Mutations in a minibinder against a resolvase/invertase-type recombinase domain

The target is the resolvase/invertase-type recombinase catalytic domain-containing protein from Bacillaceae.

Target sequence: MAFKKLPYKKALVVDVNGNLGHVSDLTEEFSIDIYSVFEIEDEEYKEVRRNIGLTLNFRELLSENDVDVIVVNSISDFSNFEQLFSLVHFFTFIKFNIVFANERIDTGKKQSLFEVLQYVQSSFSKAG

Starting binder sequence: MRARRKLIRLFRRYDRVSRRHFRMFQRILRGIQEVRENGDDDDSDEELRRYQRELRRLLREYWEDMEELNEEFEEILEELEEEER

Backbone model:
Amino acid sequence: MAFKKLPYKKALVVDVNGNLGHVSDLTEEFSIDIYSVFEIEDEEYKEVRRNIGLTLNFRELLSENDVDVIVVNSISDFSNFEQLFSLVHFFTFIKFNIVFANERIDTGKKQSLFEVLQYVQSSFSKAG
Amino acid sequence: MRARRKLIRLFRRYDRVSRRHFRMFQRILRGIQEVRENGDDDDSDEELRRYQRELRRLLREYWEDMEELNEEFEEILEELEEEER
């Protein structure tokens, strides 16, 4: 199902592997501004997840800059399920929805995580 | 101070929820993969449906756990603001 409209105005982009074509398509279609691009393997991002003080600062930074969504290019860009799950879990904890641009899945809808895990089945078997 | 201790304990629980659910999801996804690789009959179709029902159940549990963590997180943040700067 295609999105009719997205309520989001400004995104933090999480870059998994350098592919951002679907991010560009999504943000242009729905007029979403890009605040910044964060590489998923960036040591600063990893440290934010492990330190509650840094987590609080990060959440406040995003809110202060009016970031209201996390955008990721595609579920298929992830190299393994652990990487994908860690990202989804962290942003769910700090209450930011993730939109997967290629698949047009928004984690703000509870049924969507089932859809994410269904896509993982094919990727996980190939990595195995 | 009291709110900070609660926050540290919450963060530890956040980690435990993450690890527990990751392991559960991983086992189910591997089970689905194995059935698909080894089966092509009616018994395989029924087993896949059982895995998918279990996956939906685990997702409901995950969302419930995360909702509880988020509610507690917001409560502790309010306490922290009231106790100190």
């Amino acid at each position: 199902m295609a999105f009719k409209k997205l309520p989001y105005k400004k995104a933090l982009v999480v870059d998994v592997n350098g592919n951002l074509g679907h991010v560009s398509d999504l943000t242009e279609e729905f007029s979403i501004d890009i605040y910044s691009v964060f590489e998923i393997e960036d040591e600063e991002y990893k440290e934010v997840r492990r330190n509650i003080g840094l987590t609080l600062n990060f959440r406040e930074l995003l809110s202060e800059n009016d970031v209201d969504v996390i955008v990721v290019n595609s579920i298929s860009d992830f190299s393994n399920f652990e990487q994908l799950f860690s990202l989804v879990h962290f942003f769910t904890f700090i209450k930011f929805n993730i939109v997967f641009a290629n698949e047009r899945i928004d984690t703000g809808k509870k049924q969507s995580l089932f859809e994410v895990l269904q896509y993982v089945q094919s990727s996980f078997s190939k990595a195995g | 101070m009291r709110a900070r201790r609660k926050l540290i304990r919450l963060f530890r629980r956040y980690d435990r929820v993450s690890r527990r659910h990751f392991r559960m999801f991983q086992r189910i996804l591997r089970g689905i993969q194995e059935v698909r690789e080894n089966g092509d009959d009616d018994d395989s179709d029924e087993e896949l449906r059982r895995y998918q029902r279990e996956l939906r159940r685990l997702l409901r549990e995950y969302w419930e756990d995360m909702e509880e963590l988020n509610e507690e997180f917001e409560e502790i943040l309010e306490e922290l603001e009231e106790e100190e700067r």

All structures and outcomes here are computed predictions rather than measurements.

1. The first round combines I32D, Q52I and L69E, and ranks far worse than the starting design, which remains the reference. Binder I32 originally rests against target Q121, while Q52 and L69 only graze the target. The mutant cannot be placed reliably. Burying new acidic groups may be costly, but the three mutations cannot be separated.

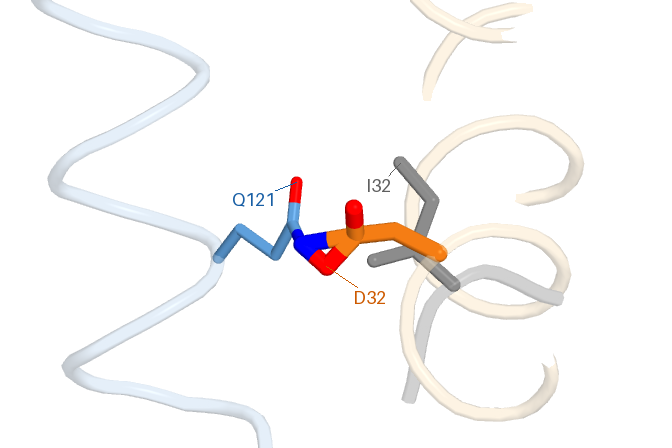
I32D beside target Q121, with the old side chain gray, the new one orange and target residues blue. Here and below, any dashes link polar atoms that lie close in one sampled model; some don't hold up in repeat predictions, and the text doesn't count them.

2. With L29F and F73L, the design ranks better and becomes the reference. On binder helix 1, L29 reaches only target F81, whereas phenylalanine also meets L117, V120 and Q121. On helix 2, L73 keeps target F93 but gives up L56 and R59. Fuller coverage of the hydrophobic patch by F29 is a plausible cause, though neither mutation is tested alone.

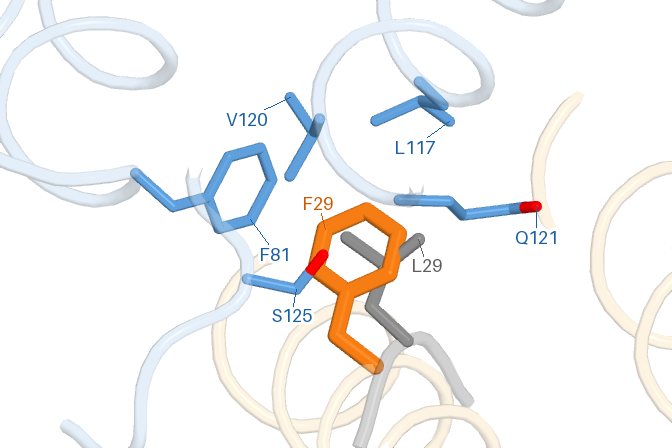
L29F with target F81, L117, V120 and Q121.

3. F11M, Q33N and N70S together rank far worse and are discarded. Binder M11 retains target I52 and gains F93, but loses the phenylalanine's contacts with R50 and N51. N33 hydrogen-bonds to target S125, and S70 still bonds to the target backbone. These polar contacts may not compensate for the missing ring and for contacts lost by binder V17 and L55.

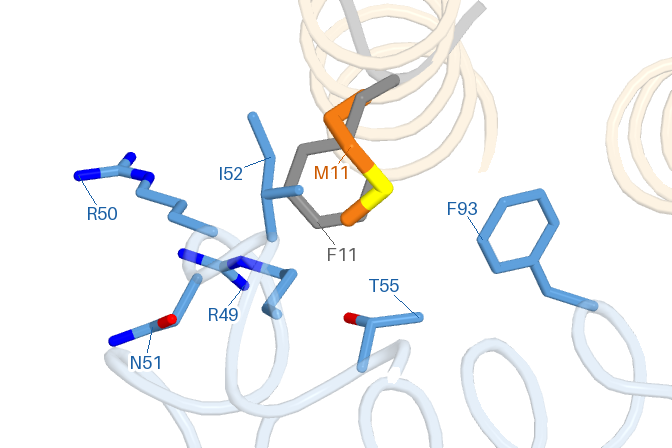
F11M with target R50, N51, I52 and F93.

4. The combination of Y14M, V17I and F25L also ranks far worse. Binder M14 loses target F90 and the backbone hydrogen bond to H89, and I17 no longer rests steadily on H89. L25 keeps its partners, target F81, F85 and L117. Binder L10 and L73 both leave target F93, suggesting a looser fit in that region.

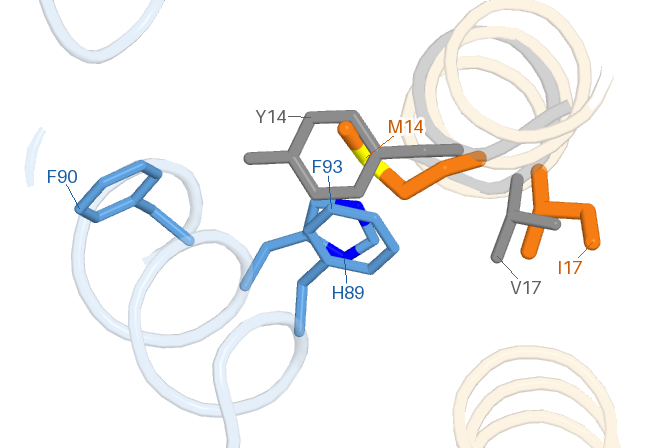
Y14M and V17I with target H89, F90 and F93.

5. Introducing L10W, F22Y and F29V gives a design that ranks far worse, with no dependable predicted complex. In the reference, binder L10 touches target F93, F22 lies against F81, E82 and F85, and F29 spans F81 to Q121. Added bulk, an added hydroxyl or the smaller valine could each disturb this packing.

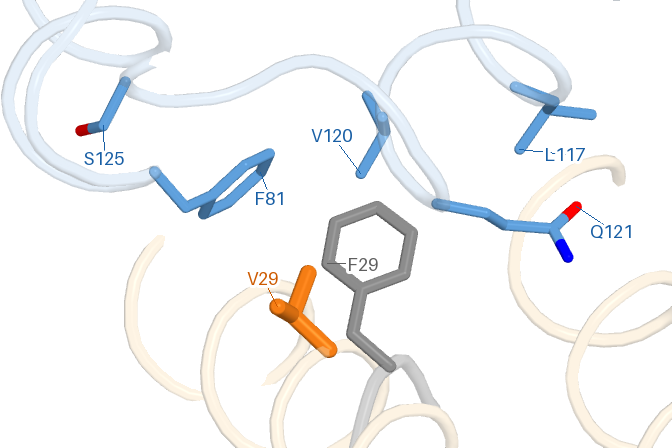
F29V with target F81, L117, V120 and Q121.

6. On its own, L10F ranks far worse. Leucine at this helix 1 position sits against target F93, and with phenylalanine the binder's placement becomes uncertain. The site probably lacks room for an aromatic ring, which would also fit the result with tryptophan.

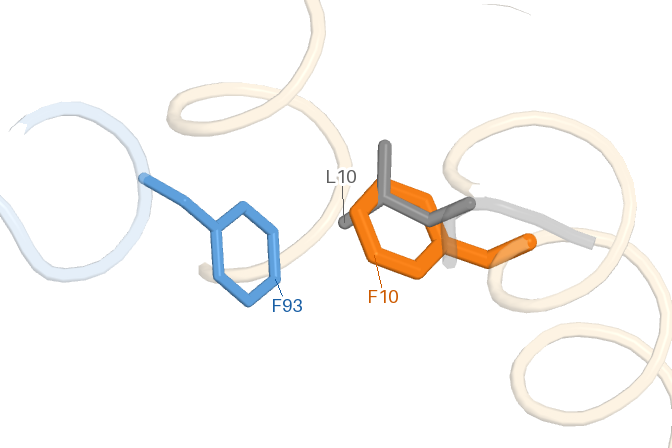
L10F beside target F93.

7. Y62F paired with N70D ranks far worse. Binder F62, on helix 2, loses target F85 and the tyrosine's hydrogen bond to H89, while gaining T92. D70 trades a hydrogen bond to the target F93 backbone for a salt bridge with K95. Binder Y14 also loses its bond to H89, so the salt bridge apparently cannot offset the wider disruption.

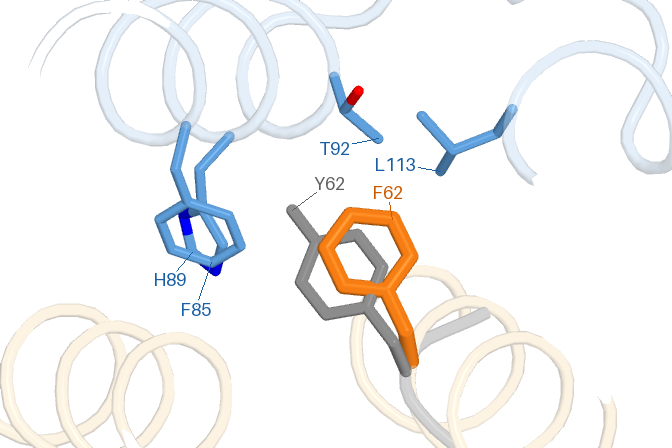
Y62F with target F85, H89, T92 and L113.

8. The single mutation S18K ranks better and joins the reference. Serine on binder helix 1 touches only target H89, whereas lysine reaches F85 as well. Its long aliphatic stem probably covers the aromatic surface while leaving the charged tip accessible to water.

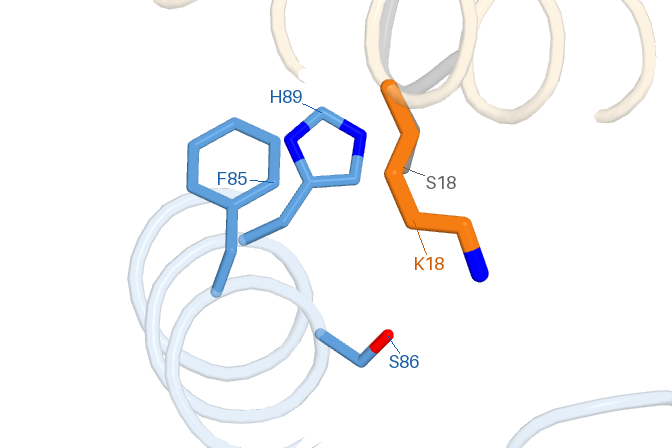
S18K with target F85, S86 and H89.

9. R36K, Y62F and M66A yield a design that ranks far worse. Binder position 36 is peripheral with either side chain. F62 again lacks the hydrogen bond to target H89, and here loses L113. Binder M66 covers target H89, T92 and F93, but alanine reaches only T92, which may leave a gap in the middle of the interface.

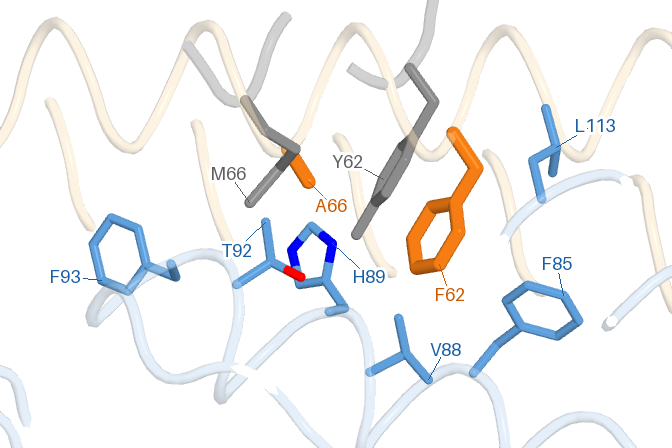
Y62F and M66A with target F85, H89, T92, F93 and L113.

10. With Y14K, M66L and N70I, the design ranks about the same, and the reference stands. Binder K14 loses target F90 but preserves the backbone bond to H89, and L66 touches only T92. I70 exchanges a hydrogen bond for packing against target T92, F93 and K95, while binder Q52 gains a bond to Q121. Gains and losses may cancel.

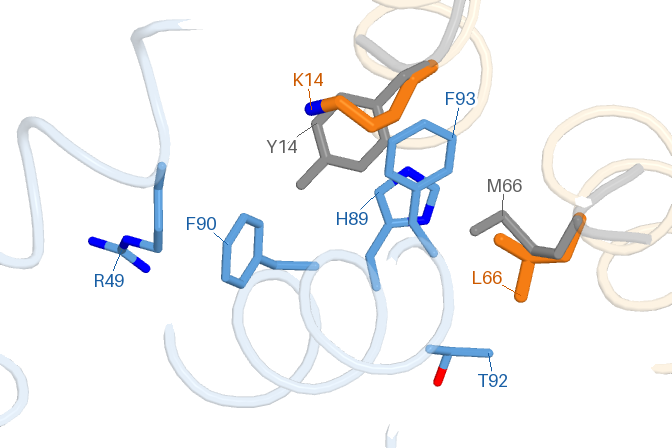
Y14K and M66L with target H89, F90, T92 and F93.

11. The round combining F29N, W63I and M66L ranks far worse. Binder N29 merely brushes target Q121, abandoning F81, L117 and V120. I63 keeps target L113 but loses T92, and L66 again meets only T92. Since M66L is tolerated in round 10, the lost aromatic side chains are the likelier cause.

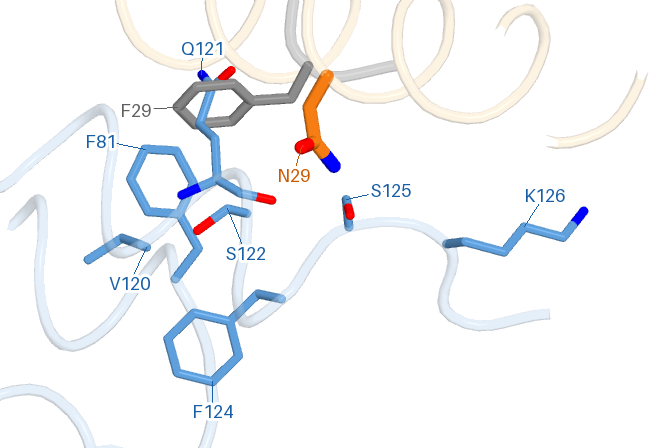
F29N with target F81, V120 and Q121.

12. Together, I32F, L59S and E67K rank better, and all are carried into the reference. Binder F32 still contacts target Q121, S59 still meets L113 and F114, and K67 has no lasting target contact. New hydrogen bonds appear elsewhere, from binder K18, Q52 and R56 to target S86, Q121 and Q111, respectively. The smaller serine may let helix 2 settle differently, but no mutation can be credited individually.

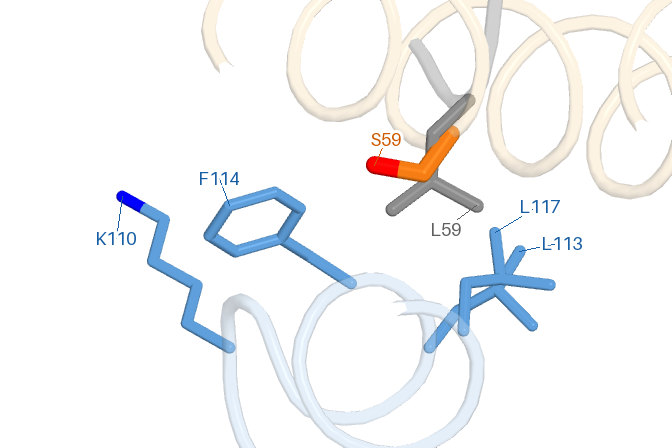
L59S with target L113, F114 and L117.

13. Y14Q with E74Y ranks far worse, and the prediction finds no convincing arrangement of the chains. In the reference, binder Y14 lies against target H89, F90 and F93, and E74 forms a salt bridge with target R59. Losing either the aromatic packing or the charge pair could be responsible.

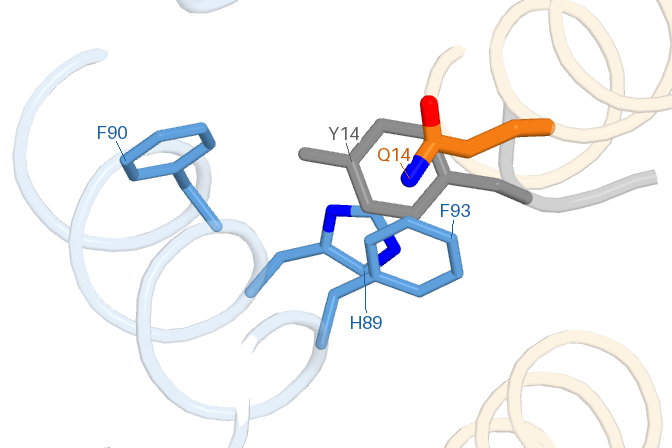
Y14Q with target H89, F90 and F93.

14. After F32I, L55I and S59M, the design ranks worse. Binder I32 and M59 keep their predecessors' partners, but I55 loses target L117 while retaining F114. The hydrogen bonds from binder Q52 to target Q118 and Q121, and from R56 to Q111, disappear. This fits the idea that a small residue at position 59 helps helix 2 settle, without proving it.

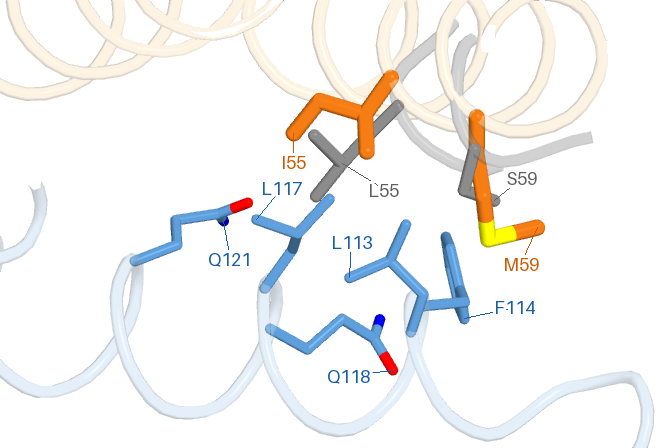
L55I and S59M with target L113, F114, L117, Q118 and Q121.

15. F32L and L69Y likewise rank worse. Binder L32 still touches target Q121, and Y69 still touches F93, so the direct contacts explain little. Nearby, binder L10 loses target F93 and L73 loses target L56, perhaps displaced by the larger tyrosine.

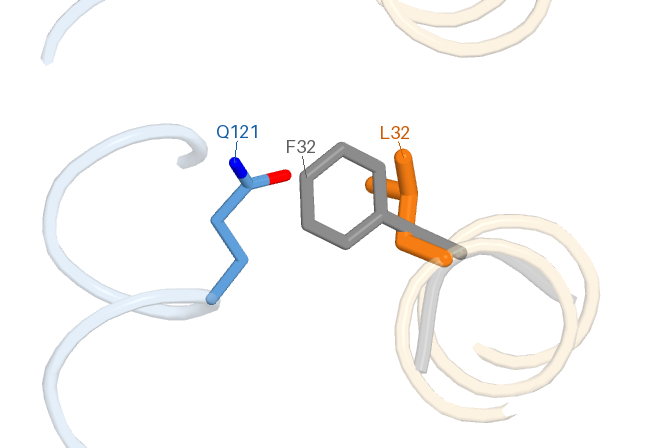
F32L beside target Q121.

16. Tested alone, Y62F ranks worse. The ring keeps target H89 and L113 and exchanges F85 for V88 and T92, but cannot hydrogen-bond to H89. Binder H21 bonds to H89 instead, while Y14 loses its own bond there and K18 leaves F85. The tyrosine hydroxyl therefore appears to help organize this region.

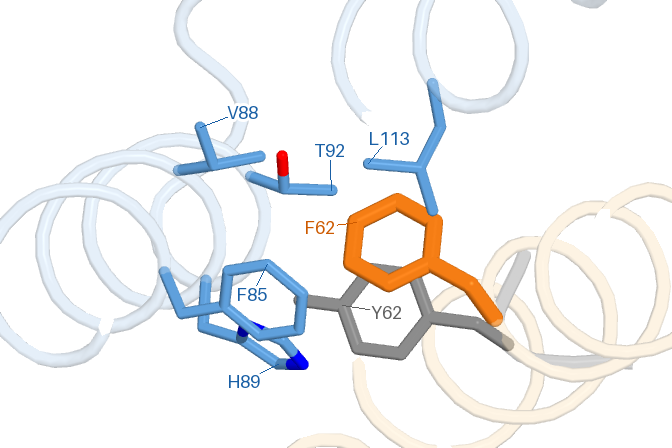
Y62F with target F85, V88, H89, T92 and L113.

The best design is the reference from round 12, carrying S18K, L29F, I32F, L59S, E67K and F73L. It ranks far better than the start, and its interface is predicted with confidence.

Final binder sequence: MRARRKLIRLFRRYDRVKRRHFRMFQRIFRGFQEVRENGDDDDSDEELRRYQRELRRLSREYWEDMKELNEELEEILEELEEEER

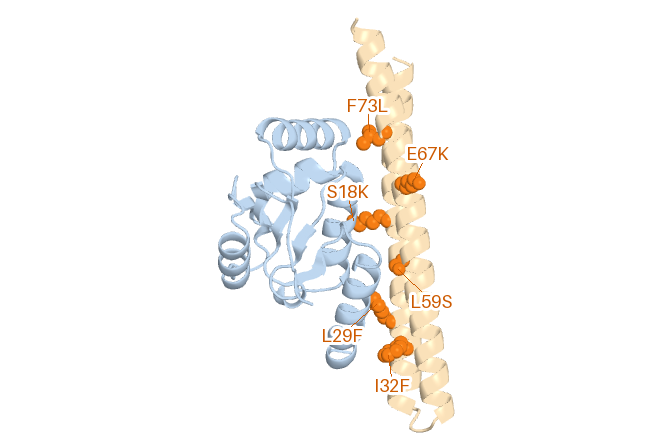
The final complex, with the target pale blue, the binder pale orange and side chains that differ from the start as orange spheres.

The predictions favor a binder that covers this target's exposed hydrophobic helices with well-fitted side chains. Aromatic residues at binder positions 22, 25 and 29 cover the patch formed by target F81, F85, L117 and V120. Around target H89, the best-supported choices are lysine at binder position 18 and tyrosine, with its hydroxyl, at 62. Tyrosine at 14 and methionine at 66 also suit this region, though lysine and leucine are tolerated in one combination. Binder F11 covers target I52, and leucine at 10 fits beside target F93.

With less certainty, the predictions favor phenylalanine at binder position 32, serine at 59, leucine at 55 and tryptophan at 63, with polar contacts from binder Q52, R56 and E74 to target Q121, Q111 and R59. The clearest changes to avoid are an aromatic ring at binder position 10 and loss of the hydroxyl at 62. Small or polar residues at 29 and alanine at 66 also appear unfavorable, although they are tested only alongside other mutations.